# Side-chain replacements in a minibinder against dihydroneopterin aldolase

The target was dihydroneopterin aldolase, a folate-pathway enzyme, from an Elusimicrobiota bacterium. The binder was a helical miniprotein of 76 residues. No experimental data entered this study, and all structures and binding effects were computed.

Target sequence, possibly a single domain: MDAINVIGIELWLKLGCTPAERAFPQRVELDVRLEGDWAAAGRWDDLARSVDYAAVTAGLRRLLEKKPRRLLETVAEDAARWVLKRTPARAVGIKARKRALPGIRFAEVEIYRAAAR

Starting binder: DEEEERIIEELFEQARRFAEQFEESGIDVFSPPIQEMLERDLFKGLAEEGLLTPEVRERARRFLRELMEERREARR

Backbone model:
């Protein structure tokens, strides 16, 4: 299925399992894969049939920077749910990654969710 | 006690990690607004743990001063 990819959305999230970890924002990068029937938007040069990725980015920033979360998995789930509710995407892929331990560049969660009927 | 000390040191480490990530992202951590934010968030974290005594406040300010000096030297 055709996809629109928004790659490298930089967020600053209060995230972690302990209060100290959540005291300061951490840099999280998000990749959003929006699967859908984008052929009509491309054929007719029609933004209304596509996705405004500036609006998606702004909406995810408001949603995710609003409150602390413990798990990166929860960040990904909340992002996926928001995208499916606010866009015509038939399915969404989320990759969320943050700085990991020394010797590991990132820890990354990857999920895939399809829209309900 | 040892539990309290561990919490203080963890908060200091998290402040260090935050400053590093901001700097890696191209944000000027030496600007007054960023330094004020860093101090405010550190004090808030300590206060939420019940650890923000006058002694710990002074210790946290010293830590932040030393952190900024380390980051300036690293930029050279």
């Amino acid at each position: 299925m055709d996809a629109i990819n928004v790659i490298g959305i930089e967020l600053w999230l209060k995230l972690g399992c302990t209060p100290a970890e959540r005291a300061f924002p951490q840099r999280v990068e998000l990749d959003v894969r929006l699967e859908g029937d984008w052929a009509a938007a491309g054929r007719w040069d029609d933004l209304a049939r596509s996705v405004d990725y500036a609006a998606v980015t702004a909406g995810l920033r408001r949603l995710l920077e609003k409150k602390p979360r413990r798990l990166l998995e929860t960040v990904a789930e909340d992002a996926a749910r928001w995208v499916l509710k606010r866009t015509p995407a038939r399915a969404v892929g989320i990759k969320a990654r943050k700085r990991a331990l020394p010797g590991i560049r990132f820890a990354e969660v990857e999920i895939y969710r399809a829209a309900a009927r | 006690d040892e539990e309290e000390e561990r919490i203080i040191e963890e908060l200091f480490e998290q402040a260090r990690r935050f400053a590093e990530q901001f700097e890696e992202s191209g944000i000027d951590v030496f600007s007054p607004p960023i330094q004020e934010m860093l101090e405010r968030d550190l004090f808030k974290g300590l206060a939420e743990e019940g650890l923000l005594t006058p002694e710990v406040r002074e210790r946290a300010r010293r830590f932040l001063r030393e952190l900024m000096e380390e980051r300036r030297e690293a930029r050279r």

The site comprised a short target helix from Pro19 to Ala23, the flanking loop residues Thr18, Phe24 and Pro25, and a strand surface bearing Glu10, Trp12, Gln26, Arg27 and Arg99. The binder's first helix ran across it, while its second approached target Phe24. Each mutant was compared with the incumbent, the best design up to that point. All replacements were in the binder.

## L11I + A15K

L11I + A15K was predicted to diminish binding sharply. Binder Leu11 had rested on target Ala20 and binder Ala15 on target Phe24, but the mutant could not be placed with confidence. A long, charged lysine may have suited the space beside the ring poorly, although isoleucine could share the blame.

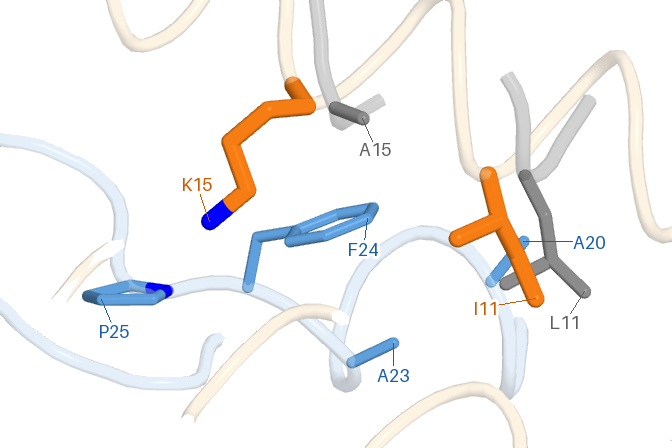
L11I + A15K near target Ala20, Ala23, Phe24 and Pro25, with old side chains gray, new ones orange and target residues blue. Only one of the repeated predictions is pictured each time, with dashes for its possible hydrogen bonds; some don't hold up in repeat predictions, and the text doesn't count them.

## F22Y + L42P

With F22Y + L42P, the design was less likely to bind, by the model. Binder Phe22 had lain against target Trp12 and binder Leu42 against target Phe24; no reliable pose remained. Proline, lacking a backbone NH, may have disturbed the second helix, but its effect was not separated from that of the tyrosine.

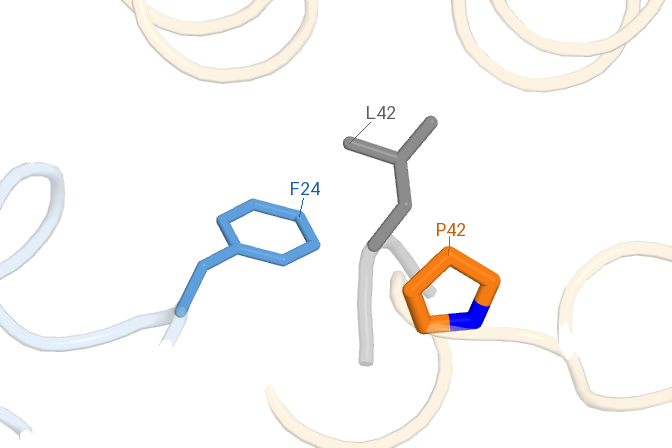
L42P beside target Phe24, with the mutant laid onto the earlier design's pose.

## F18I + F22L + E24A

F18I + F22L + E24A was computed to be unfavorable. Binder Phe18 had spanned target Trp12, Phe24 and Pro25, with binder Phe22 also meeting Trp12 and binder Glu24 only grazing target Arg99. The mutant's position was uncertain, perhaps because shrinking these side chains together left too little contact surface.

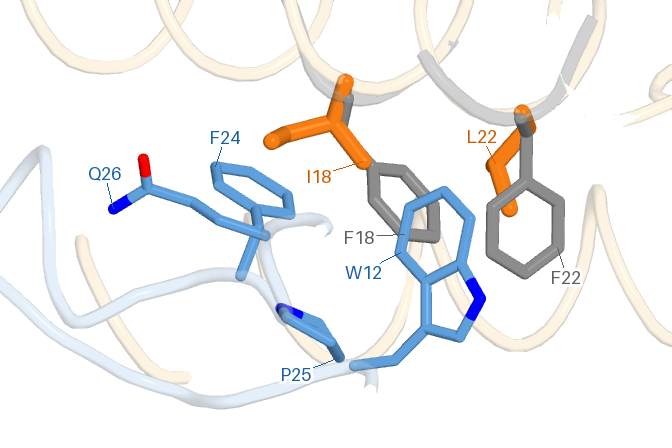
F18I + F22L near target Trp12, Phe24, Pro25 and Gln26.

## E10D + D41R

E10D + D41R was expected neither to help nor to hurt. The shorter binder Asp10 lost the hydrogen bond to target Thr18 and most of the contact with Ala20. Binder Arg41 kept target Phe24, reached Pro25 and hydrogen-bonded to the Ala23 backbone, while a like-charge encounter between binder Lys44 and target Lys14 disappeared. Gains and losses may have cancelled, and neither replacement was kept.

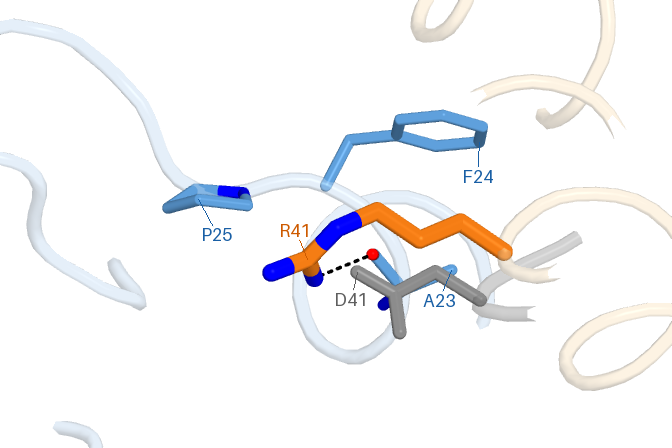
D41R near target Ala23, Phe24 and Pro25.

## Q21V + L38V + L42V

The model made Q21V + L38V + L42V far less likely to bind. Binder Gln21 had touched target Trp12 and Arg99 and hydrogen-bonded to the Arg27 backbone, while both leucines had met target Phe24. Valine is shorter, has no polar group and is a poorer helix former, any of which might explain why no dependable pose emerged.

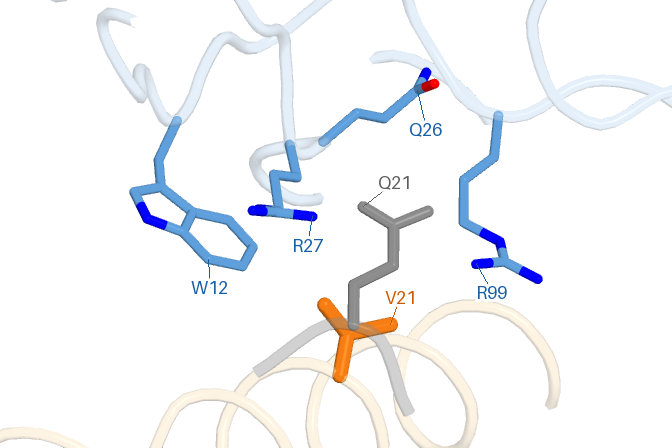
Q21V near target Trp12, Gln26, Arg27 and Arg99.

## L42M

L42M was predicted to boost binding, and this mutant became the incumbent. Like the leucine, binder Met42 lay against target Phe24, and its flexible, sulfur-containing side chain may have fitted the ring better. Binder Lys44 also lost its closeness to target Lys14, although the same relief had accompanied E10D + D41R without net benefit.

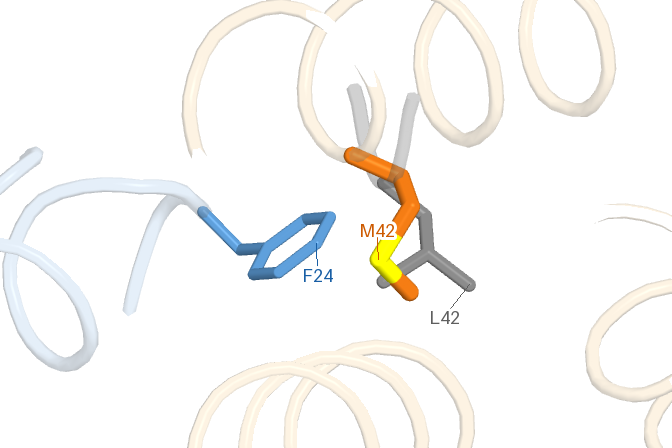
L42M beside target Phe24.

## E10S + E24Q

E10S + E24Q was expected to hurt. Binder Ser10 no longer bonded to target Thr18 and scarcely reached Ala20. In the incumbent, binder Glu24 formed a salt bridge with target Arg99, which glutamine reduced to a hydrogen bond. Either loss could have mattered.

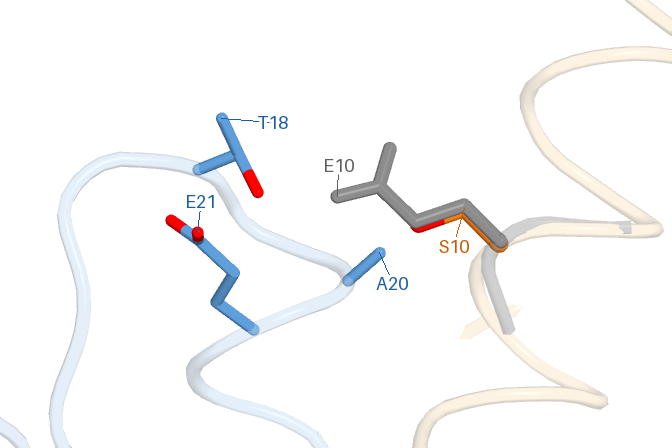
E10S near target Thr18, Ala20 and Glu21.

## R17D + S25P

The computed effect of R17D + S25P was unfavorable. Binder residue 17 was marginal to the interface before and after, but proline removed binder Ser25's hydrogen bond to target Arg27. Binder Phe18 also parted from target Phe24, Glu24 from target Arg99 and Ile27 from target Trp12. Such scattered losses suggested a shifted helix, possibly owing to the proline.

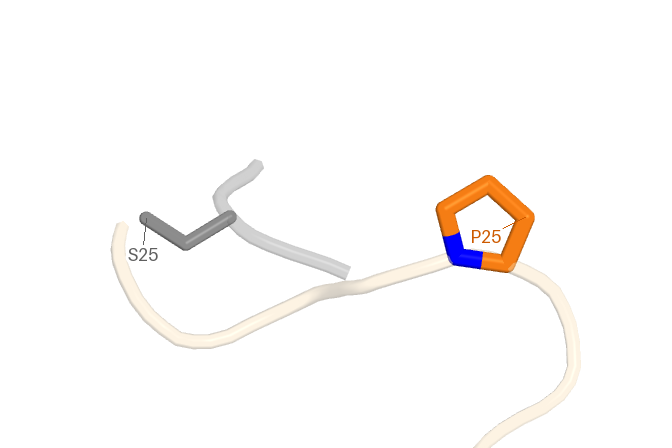
S25P, with the old binder laid onto the new pose and no target residue close enough to draw.

## M37E + E49Q

M37E + E49Q left predicted binding about unchanged and was not retained. Binder Glu37 brushed target Pro25, where methionine had made no lasting contact, and binder Gln49 settled against target Pro19, which glutamate had only skimmed. These peripheral contacts apparently added little.

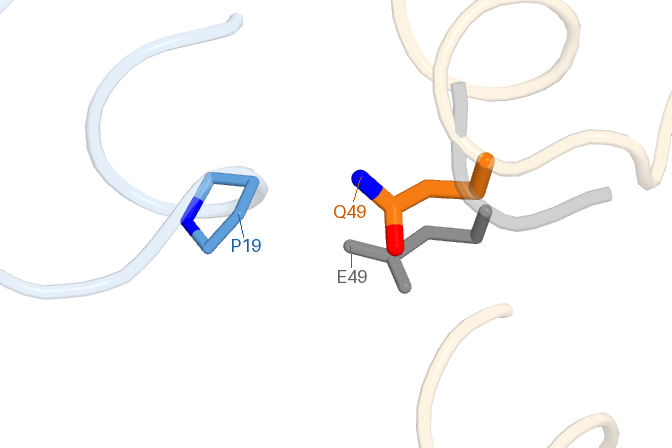
E49Q beside target Pro19.

## E10S + Q21L + D41K

E10S + Q21L + D41K was expected to hurt badly, and its pose was unresolved. The replacements removed the binder groups that hydrogen-bonded to target Thr18 and the Arg27 backbone. They also put a positive charge where binder Asp41, beside target Phe24, had formed a salt bridge with target Lys14. No single cause could be assigned.

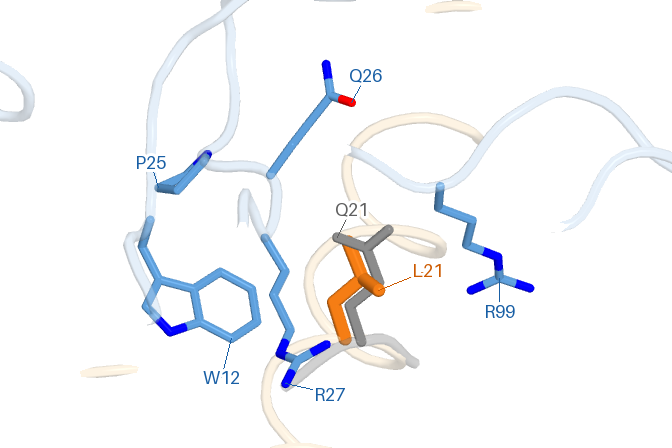
Q21L near target Trp12, Pro25, Gln26, Arg27 and Arg99, with the mutant laid onto the earlier design's pose.

## E24W

On its own, E24W was computed to be strongly unfavorable. Binder Trp24 gave up the salt bridge to target Arg99 and made only glancing contact in return, while binder Ile27 lost target Trp12. The bulky indole apparently found no surface that repaid those losses.

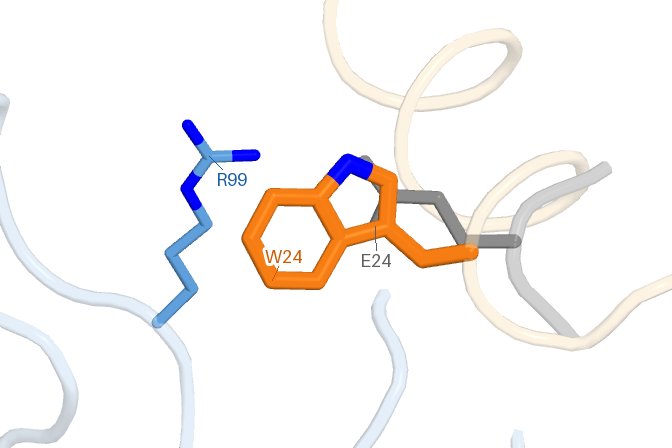
E24W beside target Arg99.

## Q14V

Q14V made the design less likely to bind, by the model. Binder Val14 touched target Ala20, Glu21 and Phe24 just as glutamine had, so the contacts did not explain the result. Valine's lower helix propensity or lack of polarity may have contributed.

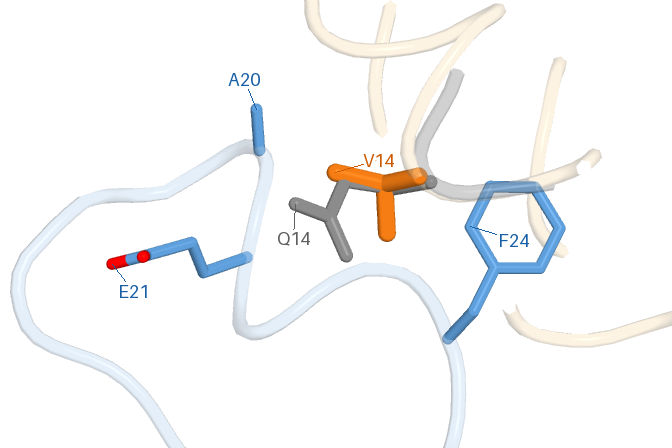
Q14V near target Ala20, Glu21 and Phe24.

## Q14D + Q21Y

For Q14D + Q21Y, the prediction was greatly diminished binding, with no trustworthy pose. Aspartate put a negative charge at a binder position adjoining target Glu21. Tyrosine introduced a large ring where binder Gln21 had fitted against target Trp12 and bonded to the Arg27 backbone. Repulsion and crowding were both plausible.

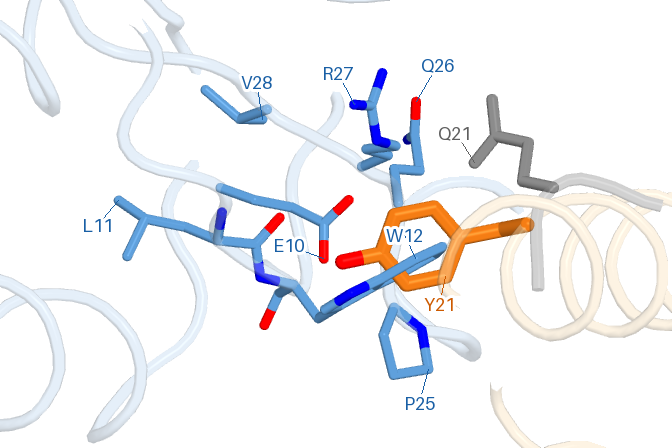
Q21Y near target Glu10, Trp12 and Pro25 through Val28, with the mutant laid onto the earlier design's pose.

## E13V + Q14H + D41L

E13V + Q14H + D41L was predicted to boost binding greatly, and all three replacements passed into the new incumbent. Binder residue 13 remained outside the interface, and His14 kept the contacts with target Ala20, Glu21 and Phe24. Binder Leu41 surrendered the salt bridge to target Lys14 but offered Phe24 a nonpolar neighbor.

Elsewhere, binder Arg17 gained hydrogen bonds to the backbone of target Phe24 and Pro25, binder Glu10 drew against target Thr18, and binder Ile27 left target Trp12. Better seating of the first helix may have contributed, but no replacement could be credited individually.

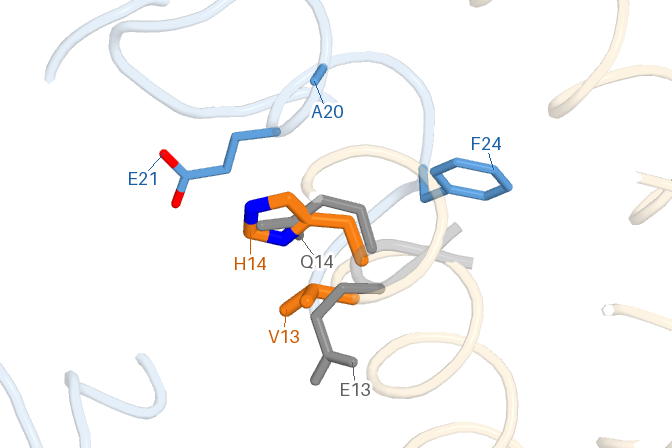
Q14H + E13V near target Ala20, Glu21 and Phe24.

## E24Y

E24Y was expected to hurt. Binder Tyr24 lay against target Arg27 and Arg99 and hydrogen-bonded to the latter, but in this setting those contacts apparently did not make up for the lost salt bridge.

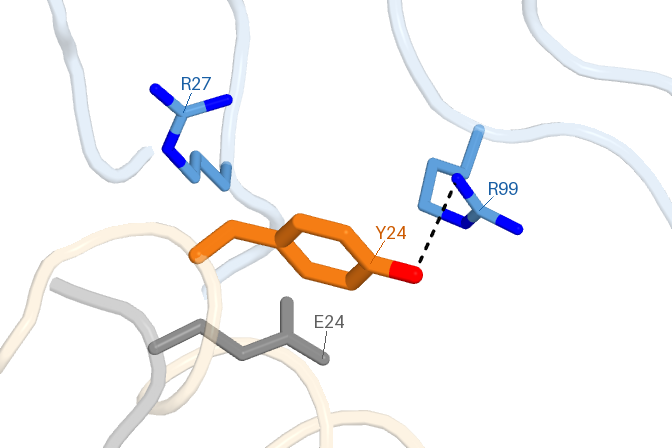
E24Y near target Arg27 and Arg99.

## D1S + E24Y

The pair D1S + E24Y was computed to be unfavorable. Binder residue 1 had no persistent target contact in either form, and Tyr24 again traded the salt bridge with target Arg99 for a hydrogen bond and packing. The result echoed that of E24Y alone.

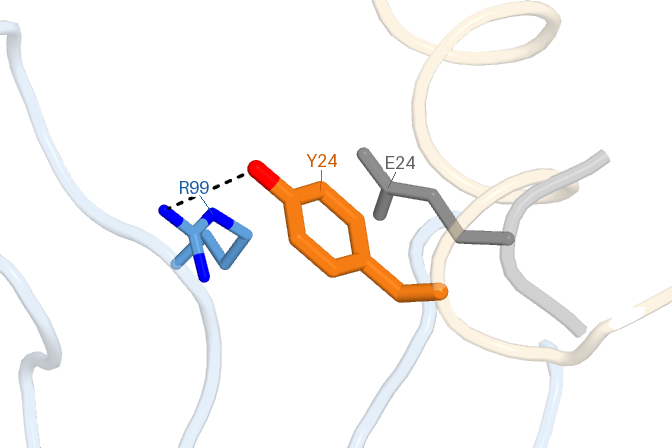
E24Y beside target Arg99.

## R17Q + Q21M

By the model, R17Q + Q21M was much less likely to bind. Binder Arg17 had hydrogen-bonded to the backbone of target Glu21, Phe24 and Pro25 and leaned on Gln26, whereas glutamine made no stable contact. Binder Met21 kept target Trp12 but lost the Arg27 backbone bond, and binder Glu10 loosened from target Thr18. A new salt bridge from binder Glu24 to target Arg27 and contact between binder Glu49 and target Pro19 did not compensate, suggesting that the backbone bonds mattered more.

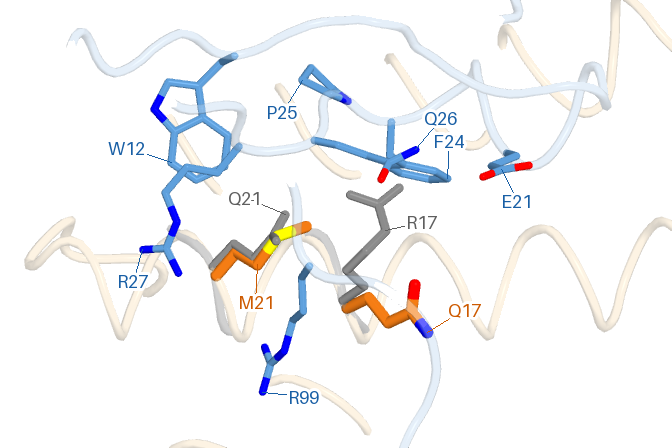
Q21M + R17Q near target Trp12, Glu21, Phe24 through Arg27, and Arg99.

## F22L + E24Y

F22L + E24Y was expected to help, and it replaced the incumbent. Binder Leu22 kept the contact with target Trp12, while Tyr24 rested on target Arg27 instead of pairing with Arg99. Binder His14 lost target Ala20, binder Leu38 lost target Phe24, and binder Lys44 was no longer near target Lys14.

Because E24Y alone had been unfavorable in the same incumbent, F22L made the difference in the presence of tyrosine. The smaller leucine may have let the helix settle differently, though it was never tested alone.

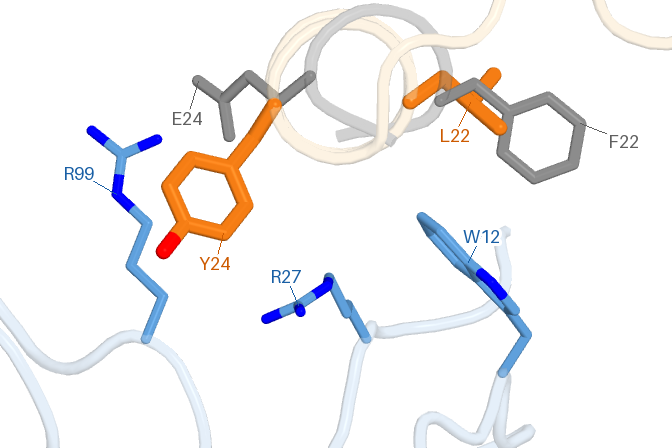
E24Y + F22L near target Trp12, Arg27 and Arg99.

## What the predictions favored

The best design carried E13V + Q14H + F22L + E24Y + D41L + L42M. It had a confidently modelled interface and was far more likely to bind than the starting design, by the model.

Final binder: DEEEERIIEELFVHARRFAEQLEYSGIDVFSPPIQEMLERLMFKGLAEEGLLTPEVRERARRFLRELMEERREARR

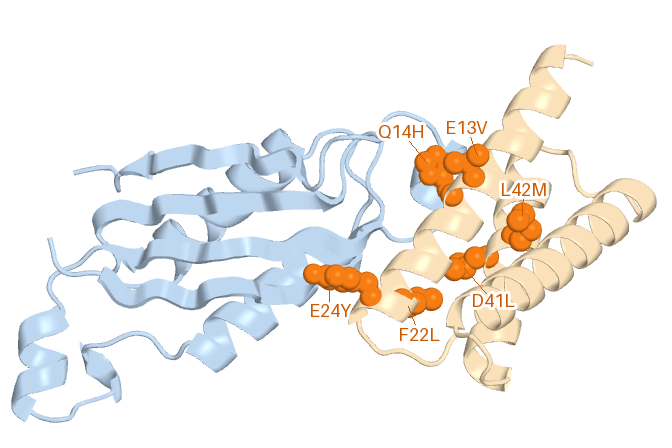
The whole final complex, with the target pale blue, the binder pale orange and side chains that differ from the start as orange spheres.

The predictions favored nonpolar cover for the target's aromatic residues. Binder Ala15, Phe18, Leu41 and Met42 surrounded target Phe24, while Phe18, Gln21 and Leu22 met target Trp12. Binder Leu11 and His14 lay along the short target helix, at Ala20 and Glu21 respectively.

They also favored polar side chains able to reach specific partners, notably binder Arg17 for the backbone of target Glu21, Phe24 and Pro25, and binder Gln21 for that of Arg27. Binder Glu10 bonded to target Thr18, Ser25 to target Glu10 and Arg27, and Glu20 to target Arg99. Much of this evidence came from combined replacements, so individual contributions remained uncertain.

The changes to avoid, on these predictions, were proline in the contacting helices, valine or aspartate at binder position 14, lysine at 15, tryptophan at 24 and loss of Gln21, although most were tested only in combination. Binder position 24 was best left as glutamate unless tyrosine there was accompanied by leucine at 22.